# Side-chain substitutions in a minibinder against an Actinomycetota thioesterase domain-containing protein

Target, a thioesterase domain-containing protein from Actinomycetota (possibly one domain of it): MLEGYPVVVDIVVQWGDMDCLGHVNNIVYLQYFETARIEYLMRLGLDPPGPKWRDAGLIVASVSCDYKLPVVFPDSVSVGARVTAIGENRVLMQHATASQKLGKVVAEGEVILVSYNYATLRPVPLRSDWRDAILALEGQELPALPPRARLSCVVK

Starting minibinder, 91 residues: SIINGYPRLLDRMLDFLADARRKARSDPRLVRRIDRLQRQAERLKRRANRFIDAGSDDRREAREIERLMGEANREMSRIDRSYLRFVRANQ

The site comprises target residues V12 to G16, M18 to G22, and V72 to P74. V12 lies in a strand, W15 and G16 are helical, and the rest are in loops. The binder faces this surface with helices 1 and 3.

On helix 1 of the starting binder, I2 contacts target C20, M13 contacts target W15, and F16 contacts target F73. Binder R12 lies against target V72 and hydrogen-bonds to the backbone of target G22. On helix 3, N73 hydrogen-bonds to target W15, M76 and D80 both touch target W15 and F73, and D80 also hydrogen-bonds to the W15 backbone.

All structures and effects on binding described here are computed, not measured. Each variant is compared with its parent, the best design up to that point. Substitutions always refer to the binder.

## M13→L

M13→L makes the binder far less likely to bind, by the model. The parent's methionine, on helix 1, rests against target W15, whereas the leucine variant cannot be placed reliably on the target. Both residues are hydrophobic, so the difference may lie in shape: a flexible, unbranched methionine can follow an indole ring more readily than leucine can.

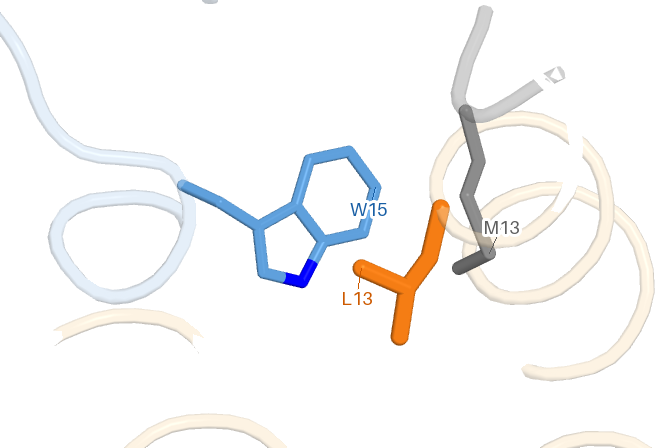
M13→L beside target W15, with the old side chain gray, the new one orange and the target's residues blue. Each close-up shows one of several predicted models, with close polar atoms joined by dashes; the text follows the consensus of the predictions, so the two can differ.

## S77→F

With S77→F, the modelled interface deteriorates sharply. The serine on helix 3 only grazes target W15 and G16, while the phenylalanine presses against G16. Glycine has no side chain, so the ring may be crowding the target backbone instead of filling a cavity.

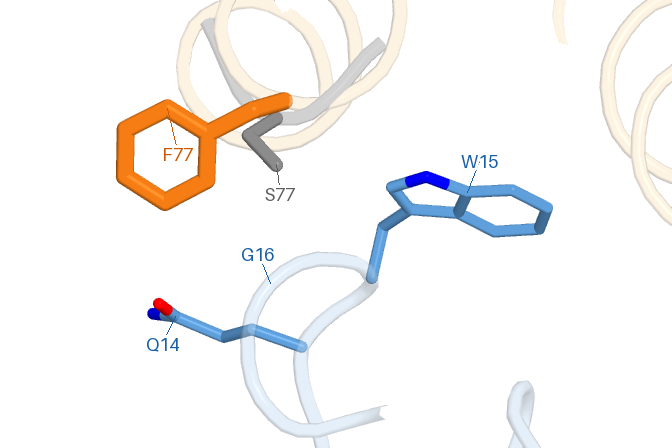
S77→F with target Q14, W15 and G16.

## L9→F + D80→I

Predicted binding is much weaker for L9→F + D80→I. In the parent, L9 on helix 1 lightly touches target W15, M18, C20 and G22, and D80 bonds to the W15 backbone. The variant has no dependable bound structure. Isoleucine cannot make that side-chain hydrogen bond and phenylalanine adds bulk at position 9, but their effects cannot be separated.

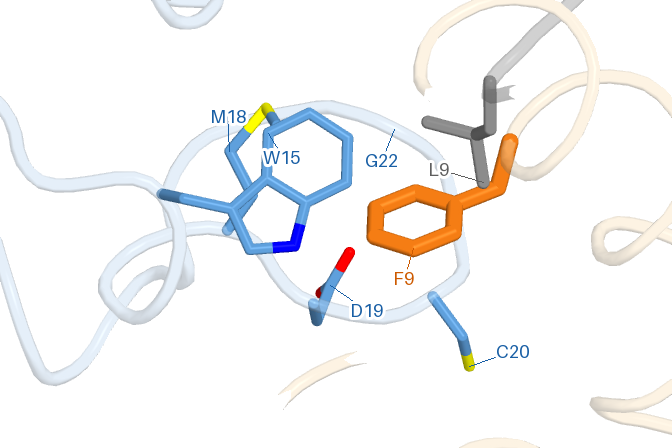
L9→F with target W15, M18, D19, C20 and G22.

## F16→M + L84→V

F16→M + L84→V leaves the binder much less likely to bind, by the model, and its position on the target becomes uncertain. The pair removes the ring that lies against target F73 and shortens a helix 3 residue that brushes target Q14. Losing the aromatic contact is a plausible cause, although L84→V may contribute.

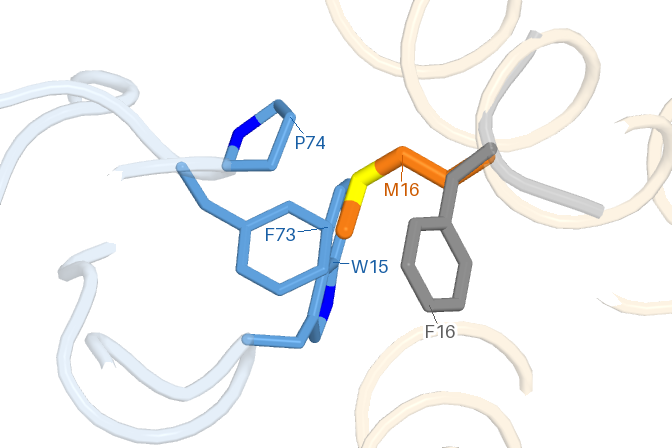
F16→M, overlaid on the parent's pose, with target W15, F73 and P74.

## L9→Q + R12→M

The modelled interface deteriorates greatly with L9→Q + R12→M. Q9 contacts target C20 and hydrogen-bonds to its backbone, where leucine made only glancing contact. M12 lies against target W15, M18 and G22, but gives up the arginine's bond to G22 and its contact with V72. The new contacts look reasonable and do not explain so large a loss.

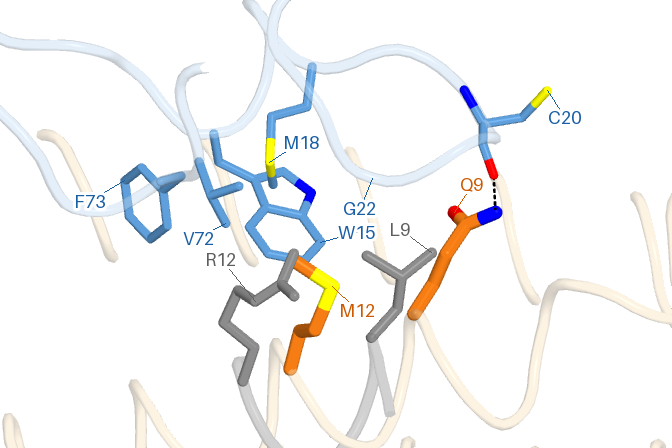
L9→Q + R12→M with target W15, M18, C20, G22, V72 and F73.

## F16→I

F16→I alone gives far weaker predicted binding. Phenylalanine meets target F73 in the parent, but with isoleucine the model finds no convincing complex. Hydrophobicity is apparently insufficient here, and the flat face and reach of a ring may be what F73 requires.

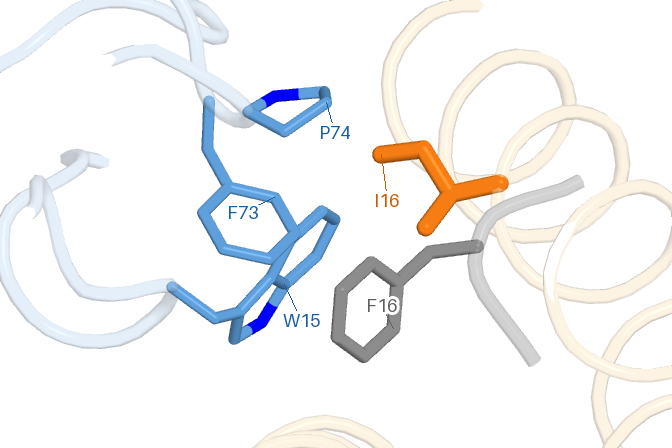
F16→I with target W15, F73 and P74.

## N73→W + D80→M

By the model, N73→W + D80→M is far less likely to bind. It replaces both helix 3 residues that hydrogen-bond to target W15 with larger, more hydrophobic ones, and no reliable binding arrangement emerges. Lost hydrogen bonds or crowding could be responsible, at either position.

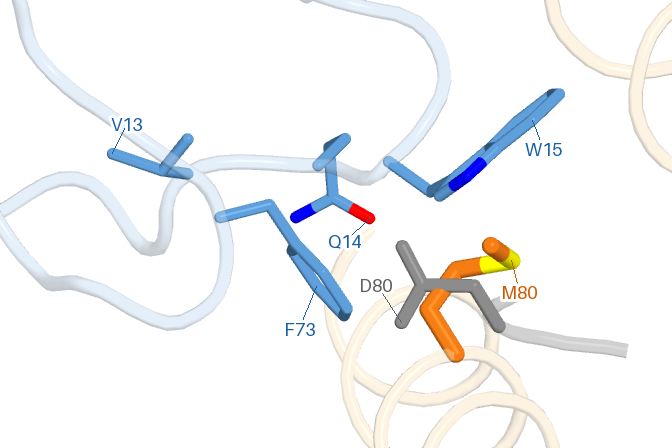
D80→M with target V13, Q14, W15 and F73.

## F16→V

For F16→V, predicted binding is again much weaker. The ring contact with target F73 is removed, and the binder's placement is unresolved. Valine is β-branched like isoleucine and shorter still, which supports the inference that a compact aliphatic side chain cannot stand in for the ring.

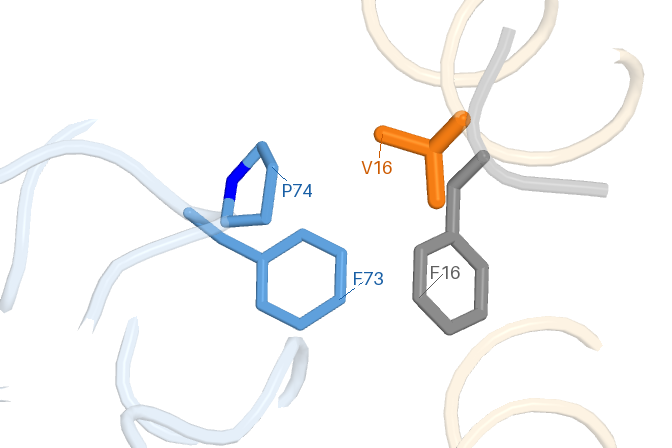
F16→V with target F73 and P74.

## D80→Q

D80→Q improves the modelled interface, and this variant becomes the parent. Aspartate bonded to the backbone of target W15 and touched W15 and F73. Glutamine keeps the bond and the F73 contact, adds a hydrogen bond to the backbone of target V13, and now lies against Q14 instead of W15. On helix 1, binder L9 gains a contact with target C20 and binder R12 with target W15.

Glutamine is one carbon longer than aspartate, and its neutral amide can both donate and accept hydrogen bonds. That probably suits an exposed stretch of backbone, while avoiding a charge beside the aromatic residues.

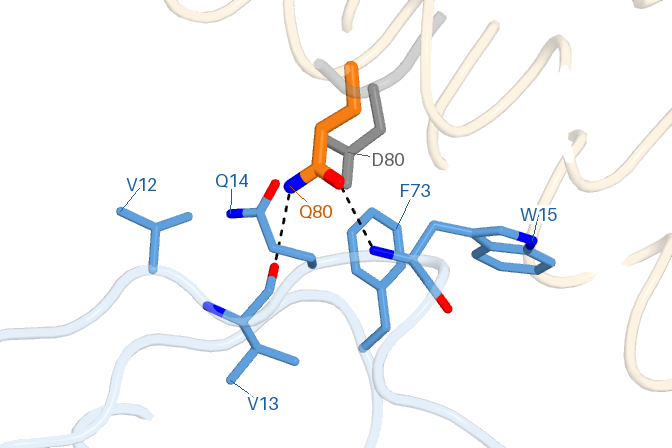
D80→Q with target V12, V13, Q14, W15 and F73.

## R12→I + F16→Y

Predicted binding is stronger with R12→I + F16→Y, and both substitutions join Q80 in the new parent. R12 touched target W15, M18 and V72 and bonded to the G22 backbone. I12 gives up V72 and the hydrogen bond, keeps W15 and M18, and adds F73. Y16 retains the ring contact with target F73 and extends to P74.

Isoleucine plausibly fits this hydrophobic cluster, and aromatic rings often sit well against proline. Neither substitution is tested alone, so the gain belongs to the pair.

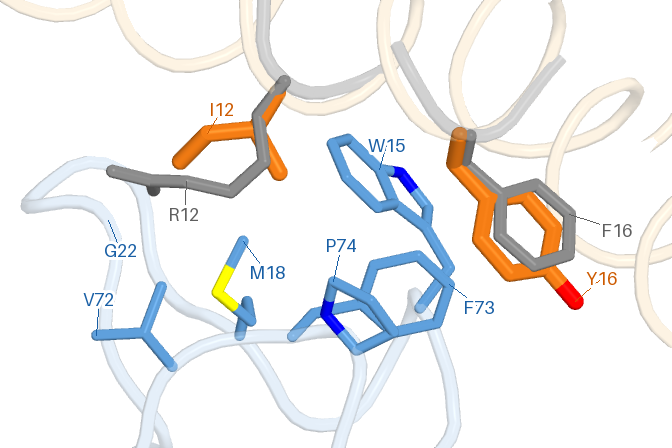
R12→I + F16→Y with target W15, M18, G22, V72, F73 and P74.

## Y16→H

Y16→H causes the modelled interface to deteriorate steeply. Histidine still touches target F73 and P74, while binder I12 loses target F73 and picks up G22. These modest shifts do not fully account for the result. The smaller, more polar imidazole may cover this hydrophobic surface less well than a six-membered ring.

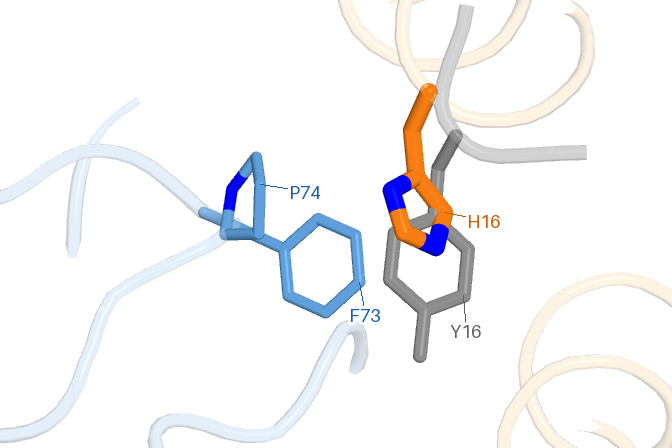
Y16→H with target F73 and P74.

## G5→L + Y16→I

G5→L + Y16→I is much less likely to bind, by the model, and yields no trustworthy complex. It adds a side chain on helix 1 where glycine just reaches target C20, and removes the ring against target F73 and P74. The earlier result for isoleucine at position 16 suggests that this substitution could suffice, leaving the effect of G5→L unknown.

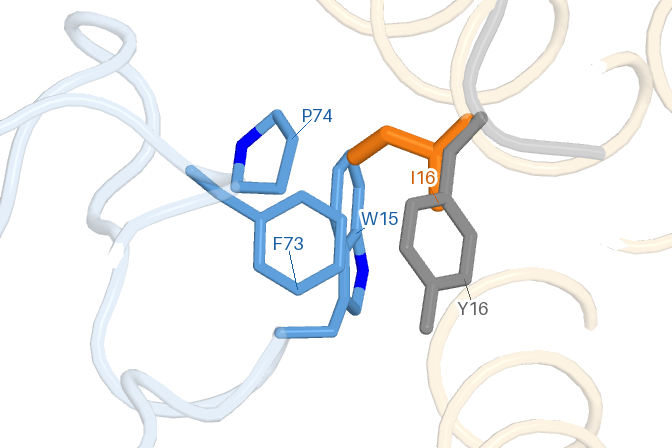
Y16→I, overlaid on the parent's pose, with target W15, F73 and P74.

## I2→F

I2→F leaves predicted binding essentially unchanged, and the parent keeps isoleucine. Either side chain contacts target C20 from the start of helix 1. The larger ring finds no additional partner, which suggests some tolerance of shape at this position.

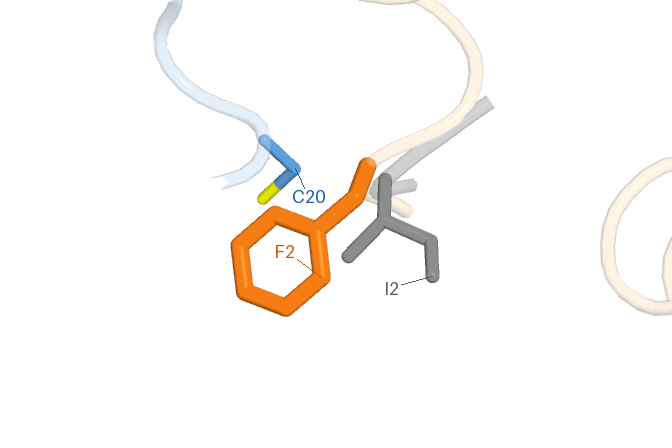
I2→F with target C20.

## G5→Y + Q80→M

With G5→Y + Q80→M, predicted binding is far weaker and the model cannot settle on a bound position. Tyrosine puts a large ring where glycine skims target C20. Methionine is similar to glutamine in length but cannot reproduce its bonds to the backbone of target V13 and W15. Either change could account for the loss.

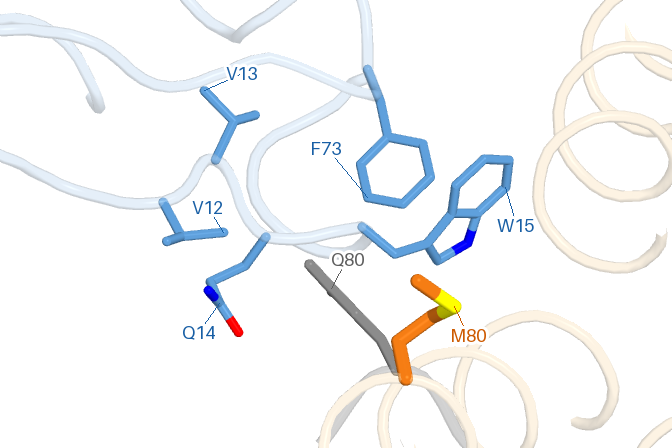
Q80→M, overlaid on the parent's pose, with target V12, V13, Q14, W15 and F73.

## L9→I + Y16→D

The modelled interface deteriorates severely for L9→I + Y16→D, with no credible placement of the binder. L9→I alters the branching of a side chain that contacts target C20, and Y16→D puts a short, charged group where a ring met target F73 and P74. The latter fits the pattern at position 16, but is not isolated here.

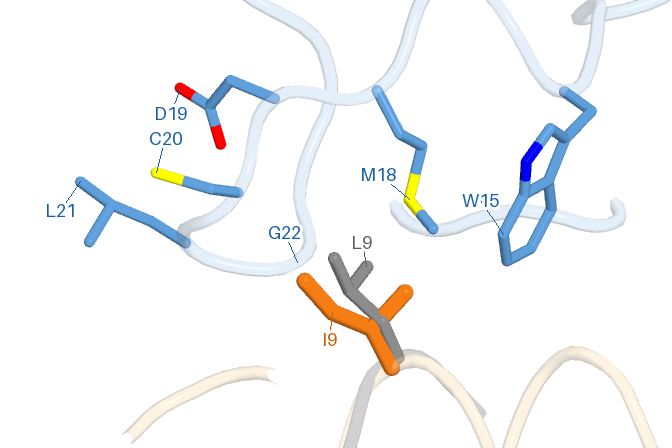
L9→I, overlaid on the parent's pose, with target W15, M18, D19, C20, L21 and G22.

## Final design and what the predictions favor

The best design overall carries R12→I + F16→Y + D80→Q. Its predicted binding is much stronger than that of the starting binder, and its interface is modelled with confidence.

Final sequence: SIINGYPRLLDIMLDYLADARRKARSDPRLVRRIDRLQRQAERLKRRANRFIDAGSDDRREAREIERLMGEANREMSRIQRSYLRFVRANQ

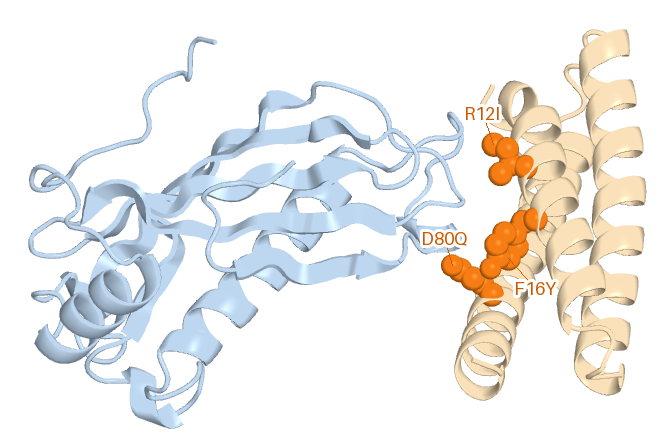
The final complex, with the target pale blue, the binder pale orange and the side chains that differ from the start as orange spheres.

The predictions favor a hydrophobic surface around target W15 and F73, supplied by binder I12, M13, Y16 and M76. Position 16 appears to need a six-membered aromatic ring, either phenylalanine or tyrosine. At position 13, methionine is strongly preferred to leucine. Isoleucine at position 12 is supported only together with Y16.

Hydrogen bonds complement this surface. The model favors glutamine over aspartate at binder position 80, where it engages the backbone of target V13 and W15. In the final design, binder N73 bonds to target W15 and binder R8 to the backbone of target L21 and G22, although neither is varied alone. Binder I2 and L9 cover target C20, with phenylalanine also tolerated at position 2.

The clearest changes to avoid are isoleucine, valine or histidine at position 16, leucine at 13, and phenylalanine at 77, opposite target G16. Hydrophobic residues at 73 or 80, bulk at 5 and replacements for L9 also accompany much weaker predicted binding, but are tested only in pairs.